Side-chain replacements in a nanobody against acyl carrier protein

The starting design was a 121-residue nanobody (VHH), modelled with its CDR2 and CDR3 against helices and an adjoining loop of an acyl carrier protein from the Terrabacteria group. Nothing was measured in the lab, so all structures and binding effects here are predictions.

Target sequence: MEIENTIKKIMVAYLLPGAQADRIGLDDSLRHVHGLDSLGVVELRVQCEDLFGIRISDRDFLSENFASVRTVAALVRRLLHEAA

Starting nanobody: EVQLVESGGGLVQPGGSLRLSCAASGFTFSEYNMSWVRQAPGKGLEWVATIFSKLNITDYVDSVKGRFTISRDNAKKSLYLQMNSLRAEDTAVYYCAKHDVSPSGEPSFYRGQGTLVTVSS

Modelled complex:
């Protein structure tokens, strides 16, 4: 849950002013529930790369990987585990 | 040259505890995510836990949550794994791993030679 909670904190800090991290559902559509546009998704990618110390390539920068907090967290874990 | 040296493995009964250590050199330890991975006899590598360099957070495989604790001491360039309530399925060679990204952007890691943990009655 710490990865998921960090993604929610990134969203509140950079993308959703006035939102509360504990009110963001893991399966909420980032686009449809929270209104992230393409620039918001790019910012989420950049912040995840920086804070988690990973690289998200263009082949991984797909709408299905950035659909919800759960799918972004799964991508982060996959990139960390594939390095191992 | 990156060097990672694991220690602290041994034979322990089920329900017992061990603390693994990893001494790191050849890189700026505090700047990198670090992990423990393990390889049971005849199996592939399994990720166990990660501690992040920029975040004060950790992540664990579900099978060890509540039993294992990853920690680091940046001043000593050391990574630790406290293993409690050990089970037979925890038997493996345990490796300290440094996360990296290659110049081409592909994930990579460095690991040491490992330390054997055997959990047997």

Numbering runs sequentially along each chain, without an antibody scheme. In CDR2, the binder's F52 sat on a hydrophobic patch formed by target I3, F52 and L80, while binder K54 and D59 made salt bridges with target D50 and R77, respectively. CDR3 lay against target R55, L80, A83 and A84. Binder N33 in CDR1 hydrogen-bonded to the backbone of target F52, and framework W47 rested on target H81. Each variant was made from the current lead, initially this design, and compared with it.

1. I57Y in CDR2 was paired with S108I in CDR3. The isoleucine had rested on target E2, and the serine had grazed target A83. The variant was predicted to bind much more weakly and was dropped. It had no reliable pose, so contacts could not explain the loss.

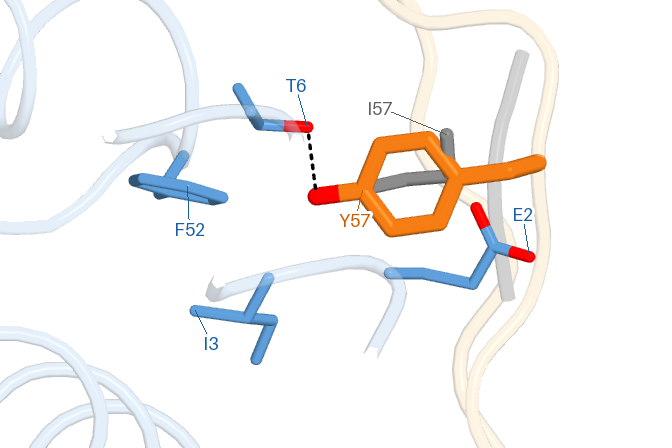
I57Y is shown near target E2, I3, T6 and F52, with the old side chain gray, the new one orange and target residues blue. Each close-up shows one of several predicted models, with close polar atoms joined by dashes; the text follows the consensus of the predictions, so the two can differ.

2. L55P replaced a CDR2 leucine that lay against target T6, L51 and F52. This was predicted to weaken binding greatly, and the leucine stayed. No dependable pose emerged, but proline restricts the backbone and lacks an amide hydrogen, so it may have distorted the loop.

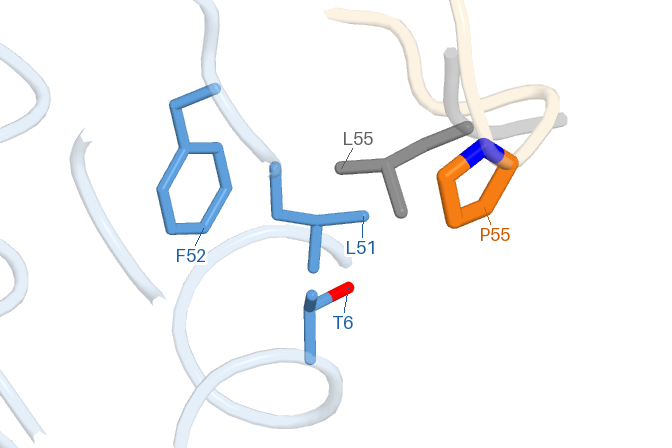
L55P is shown with target T6, L51 and F52.

3. D59W and H99E replaced the aspartate that met target I3 and R77 and a CDR3 histidine that touched target L80. Predicted binding was far weaker, with no trustworthy pose, and neither was kept. Losing the salt bridge or placing a charge beside leucine could each have contributed.

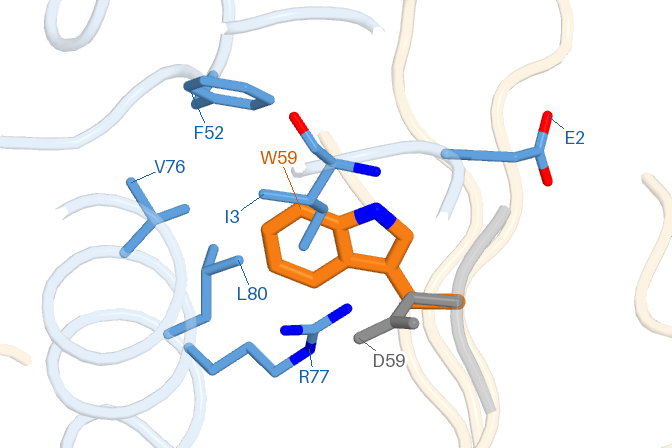
D59W is laid onto the earlier design's pose, near target I3, R77 and L80.

4. P107N replaced a CDR3 proline that rested on target A83. The variant was predicted to bind much more tightly and became the current lead. The asparagine lay against target R55 and hydrogen-bonded to its backbone. Binder H99 also reached target I54, and binder F109 gained a backbone-to-backbone hydrogen bond with target A83. A small polar residue probably suited the exposed loop backbone and let CDR3 settle more favorably.

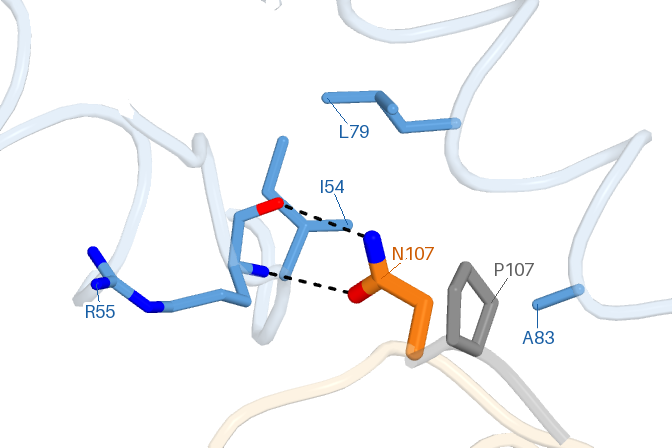
P107N is shown with target I54, R55, L79 and A83.

5. S108G and F109T changed neighbors in CDR3. The serine had skimmed target A83, while the phenylalanine had covered target A83 and A84 and made the backbone bond. The pair was predicted to strengthen binding and was carried forward. Glycine remained marginal, whereas threonine touched both alanines and hydrogen-bonded to the A83 backbone. Its hydroxyl may have suited the target's chain end, although the replacements were not separated. Binder H99 lost contacts with target G53 and I54.

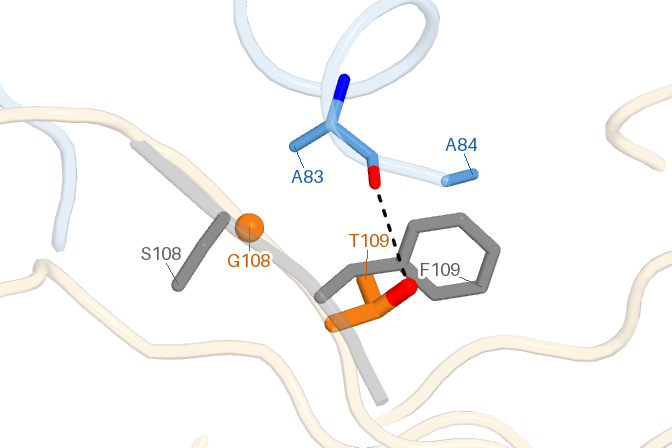
F109T and S108G are shown with target A83 and A84.

6. K54R and L55V replaced the lysine paired with target D50 and the leucine touching target T6, L51 and F52. Tighter binding was predicted, making this the current lead. Arginine kept the salt bridge, added a hydrogen bond to the D50 backbone and lay against L51, while valine touched only L51. The arginine's extra hydrogen-bond donors plausibly helped, but neither replacement was tested alone.

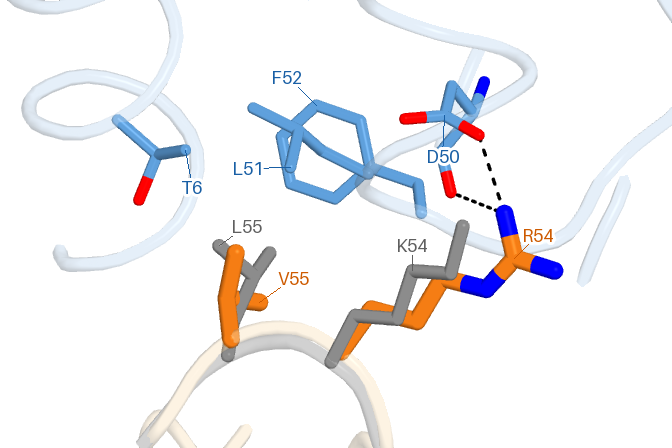
L55V and K54R are shown with target T6, D50, L51 and F52.

7. V55W and N107P replaced the valine on target L51 and the asparagine bonded to target R55. The variant was predicted to bind far more weakly and was set aside. Tryptophan reached target T6, K9 and L51, but proline made no lasting contact, and binder T109 lost its backbone-to-backbone bond with target A83. Given variant 4, the proline likely contributed.

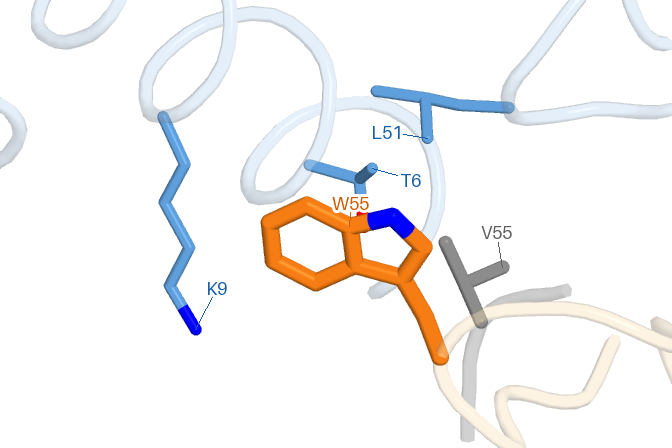
V55W is shown with target T6, K9 and L51.

8. F52I and N107L removed the binder's ring from the hydrophobic patch and its amide from target R55. Together they were predicted to weaken binding, so the current lead stood. Isoleucine still touched target F52 and L80 but missed I3, and leucine found no steady partner. Either poorer coverage of the patch or the lost hydrogen bond could have been responsible.

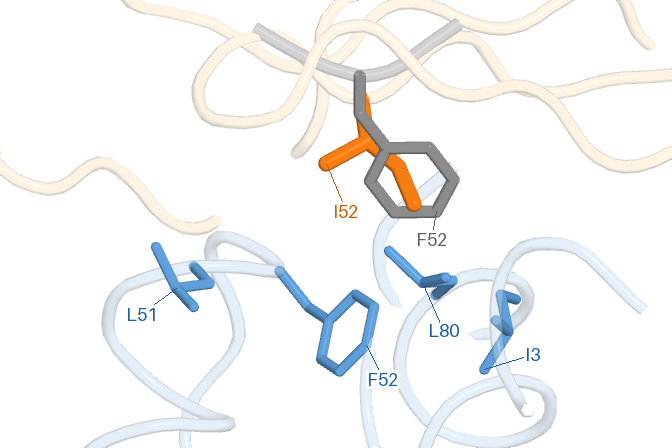
Binder F52I is shown with target I3, L51, F52 and L80.

9. T109Y replaced the threonine that hydrogen-bonded to target A83 and touched A84. The variant was predicted to bind more weakly and was not kept. Tyrosine retained the packing and the backbone-to-backbone bond, but its side chain bonded to the backbone of target L80 instead of A83. A hydroxyl held close to the main chain apparently fitted better.

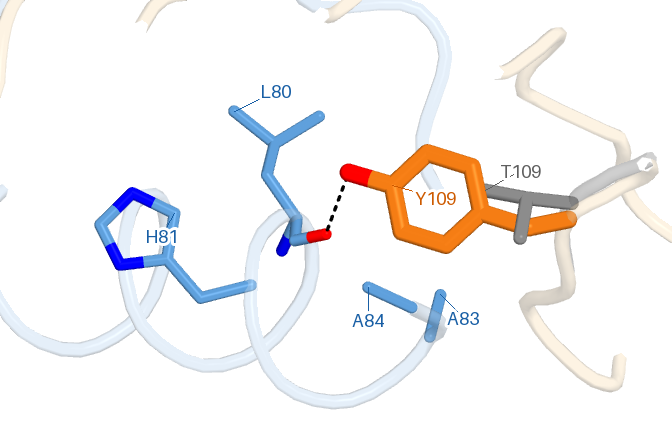
T109Y is shown with target L80, H81, A83 and A84.

10. V101W enlarged a CDR3 valine lying against target I54 and R55. Weaker binding was predicted, and valine stayed. Tryptophan only brushed R55, and binder N107 and T109 lost hydrogen bonds, although binder H99 and D100 gained contacts at the target's chain end. The bulky ring probably shifted the loop.

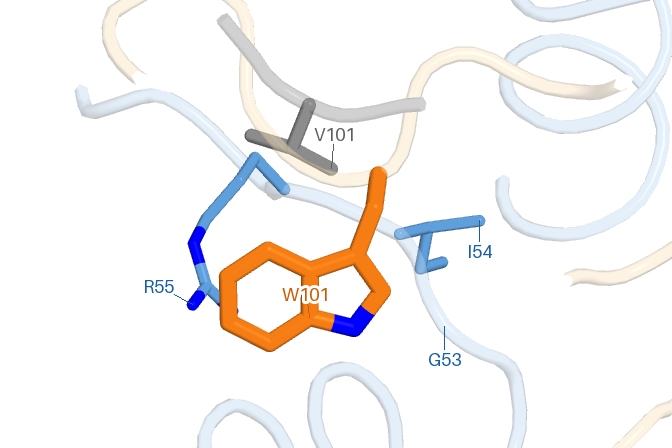
V101W is shown with target G53, I54 and R55.

11. F52Y and H99D altered the binder's phenylalanine on the hydrophobic patch and its histidine on target L80. The pair was predicted to weaken binding sharply and was discarded. With no reliable pose, I could only suspect that a hydroxyl or carboxylate was costly to bury there.

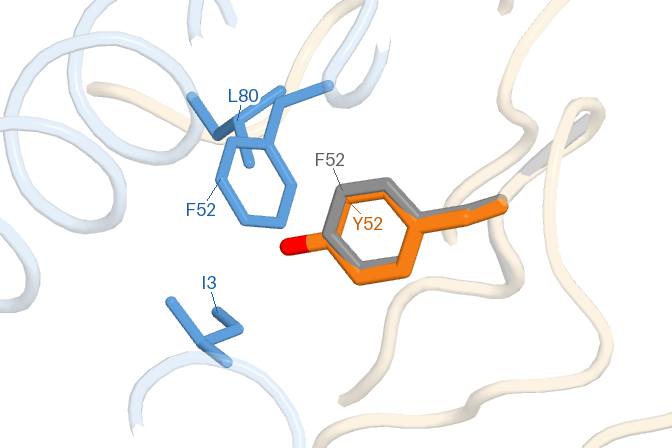
Binder F52Y is laid onto the earlier design's pose, beside target I3, F52 and L80.

12. D59E lengthened the aspartate that met target I3 and R77, and G105D replaced a CDR3 glycine that grazed target R55. This variant was predicted to bind much more weakly and was dropped. Glutamate kept both contacts, including the salt bridge, while the new aspartate had no stable partner. Binder R54, T58 and T109 each lost hydrogen bonding, suggesting a wider disturbance that either replacement could have caused.

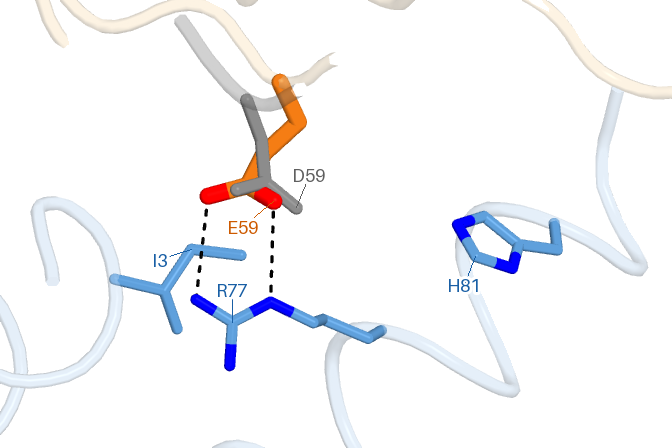
D59E is shown with target I3, R77 and H81.

13. N107Y and G108S replaced the asparagine on target R55 and the glycine skimming target A83. Predicted binding weakened greatly, leaving the current lead in place. Tyrosine still bonded to the R55 backbone but leaned on A83 instead, serine made no steady contact, and binder T109 lost its backbone-to-backbone bond. The hydrogen bond to target R55 seemed insufficient by itself to keep CDR3 seated.

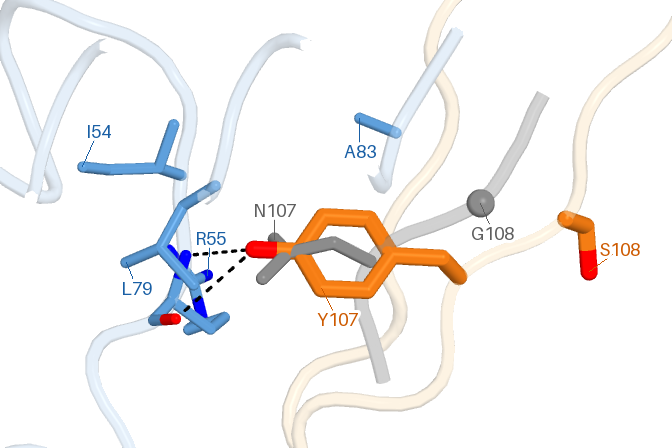
N107Y and G108S are shown with target I54, R55, L79 and A83.

14. F52M and G108K replaced the binder's ring on the hydrophobic patch and the glycine near target A83. They were predicted to weaken binding greatly and were not carried forward. Methionine reached the same patch residues and lysine stayed marginal, but binder T58, D59 and H99 lost contacts with target E2, I3 and L80, respectively. A flexible chain may have supported its neighbors less well than a flat ring, though its effect was not isolated.

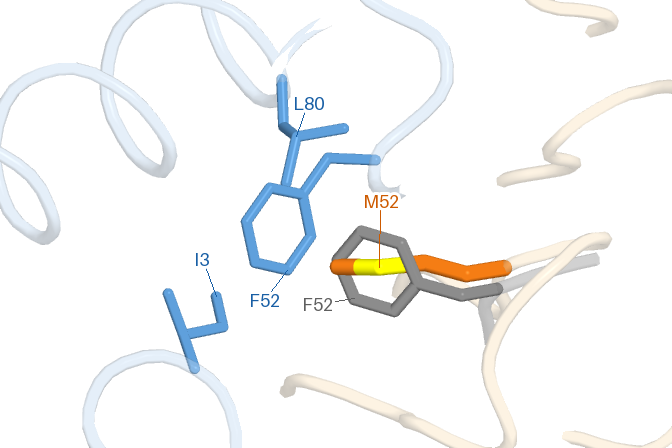
Binder F52M is shown with target I3, F52 and L80.

15. D59T alone replaced the aspartate that touched target I3 and paired with target R77. The variant was predicted to bind far more weakly, so aspartate stayed. Threonine kept the I3 contact but lost the salt bridge, and binder T58 lost a hydrogen bond to target E2. Charge probably mattered here, and variant 12 hinted that length did too.

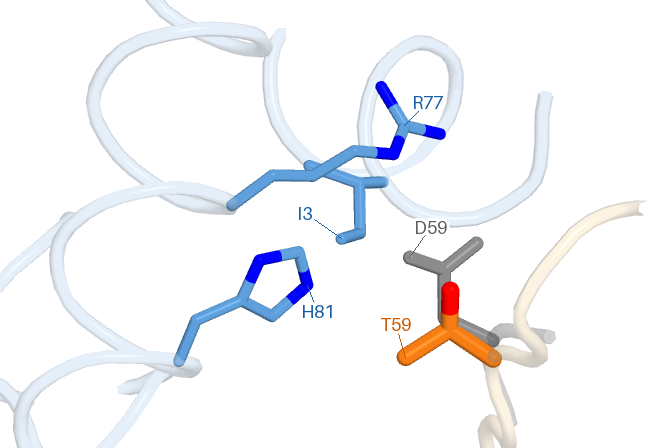
D59T is shown with target I3, R77 and H81.

16. R54K and T109Y replaced the arginine on target D50 and L51 and the threonine on target A83 and A84. The combination was predicted to bind more weakly and was set aside. Lysine kept the salt bridge without the backbone hydrogen bond, and tyrosine bonded to target L80 instead of A83. Since T109Y alone had been unfavorable, the lysine's share remained unclear.

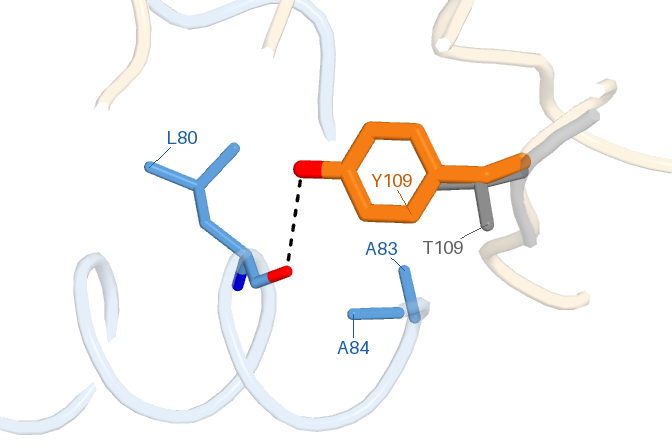
T109Y is shown with target L80, A83 and A84.

17. R54K and N107V changed the residues bonded to the backbones of target D50 and R55, respectively. This was predicted to weaken binding, and neither was kept. Both hydrogen bonds disappeared, although lysine retained the salt bridge. Valine, whose side chain cannot hydrogen-bond, had no steady contact, and binder V101 and T109 lost contacts too. Either replacement could have contributed.

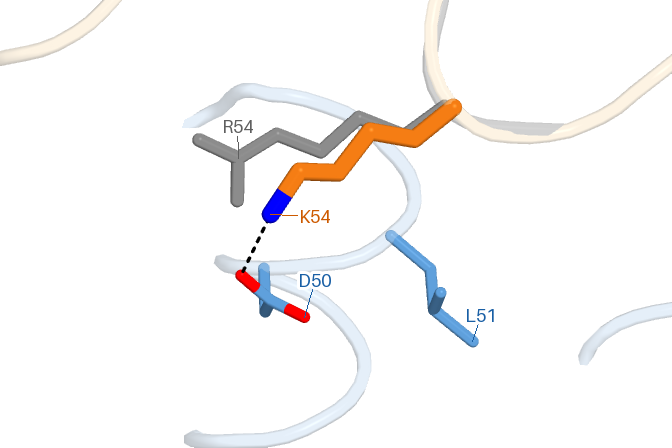
R54K is shown with target D50 and L51.

18. T58N and N107W replaced a CDR2 threonine, bonded to target E2 through both backbone and side chain, and the asparagine on target R55. Much weaker binding was predicted, and the variant was dropped. Binder N58 hardly reached E2, while tryptophan rested on target A83 instead of R55. Losing polar anchors in both loops was the likely cost.

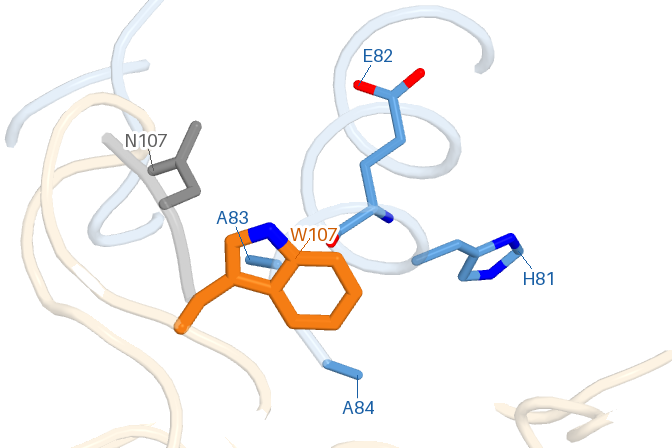
N107W is shown near target H81, E82, A83 and A84, with the old binder laid onto the new pose.

19. G108R replaced the glycine that grazed target A83. Predicted binding was essentially unchanged, and the current lead was retained. Arginine also only brushed A83, suggesting that this side chain had room but little to engage.

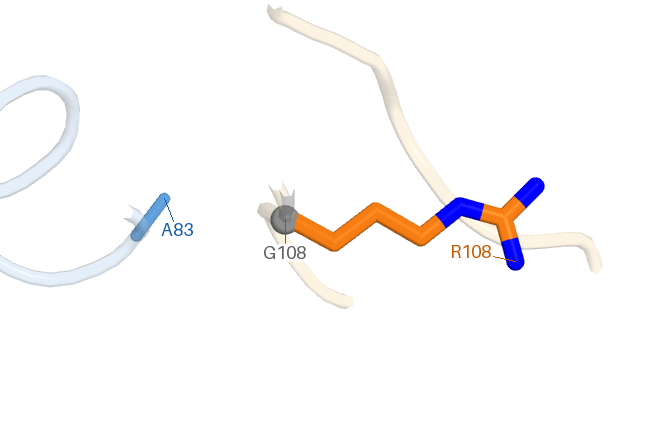
G108R is shown with target A83.

The best design overall was variant 6, carrying K54R, L55V, P107N, S108G and F109T. It had a confidently modelled interface and was predicted to bind much more tightly than the start.

Final nanobody: EVQLVESGGGLVQPGGSLRLSCAASGFTFSEYNMSWVRQAPGKGLEWVATIFSRVNITDYVDSVKGRFTISRDNAKKSLYLQMNSLRAEDTAVYYCAKHDVSPSGENGTYRGQGTLVTVSS

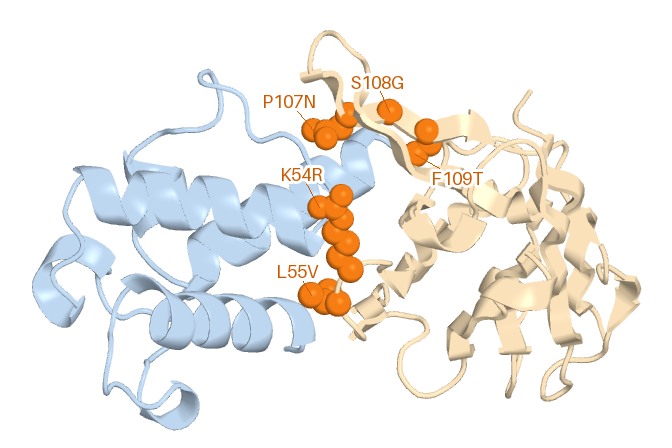
The whole final complex is shown with the target pale blue, the binder pale orange and side chains that differ from the start as orange spheres.

For this target, the predictions favored a hydrophobic center surrounded by closely fitted polar contacts. In CDR2, that meant phenylalanine at binder position 52 over target I3, F52 and L80, aspartate at 59 for target R77, and threonine at 58 for target E2. Arginine at 54 with valine at 55 suited target D50 and L51. In CDR3, they favored compact residues: valine at 101 against target I54 and R55, asparagine at 107 for the backbone of target R55, and threonine at 109 for the backbone of target A83. Binder position 108 accepted either glycine or arginine.

The clearest things to avoid, judging from single replacements, were proline at binder 55 or 107, threonine in place of the charge at 59, and large aromatics at 101 or 109. Acids at 99, substitutes for phenylalanine at 52, and hydrophobic or aromatic residues at 107 were also predicted to be unfavorable, though only ever alongside another replacement.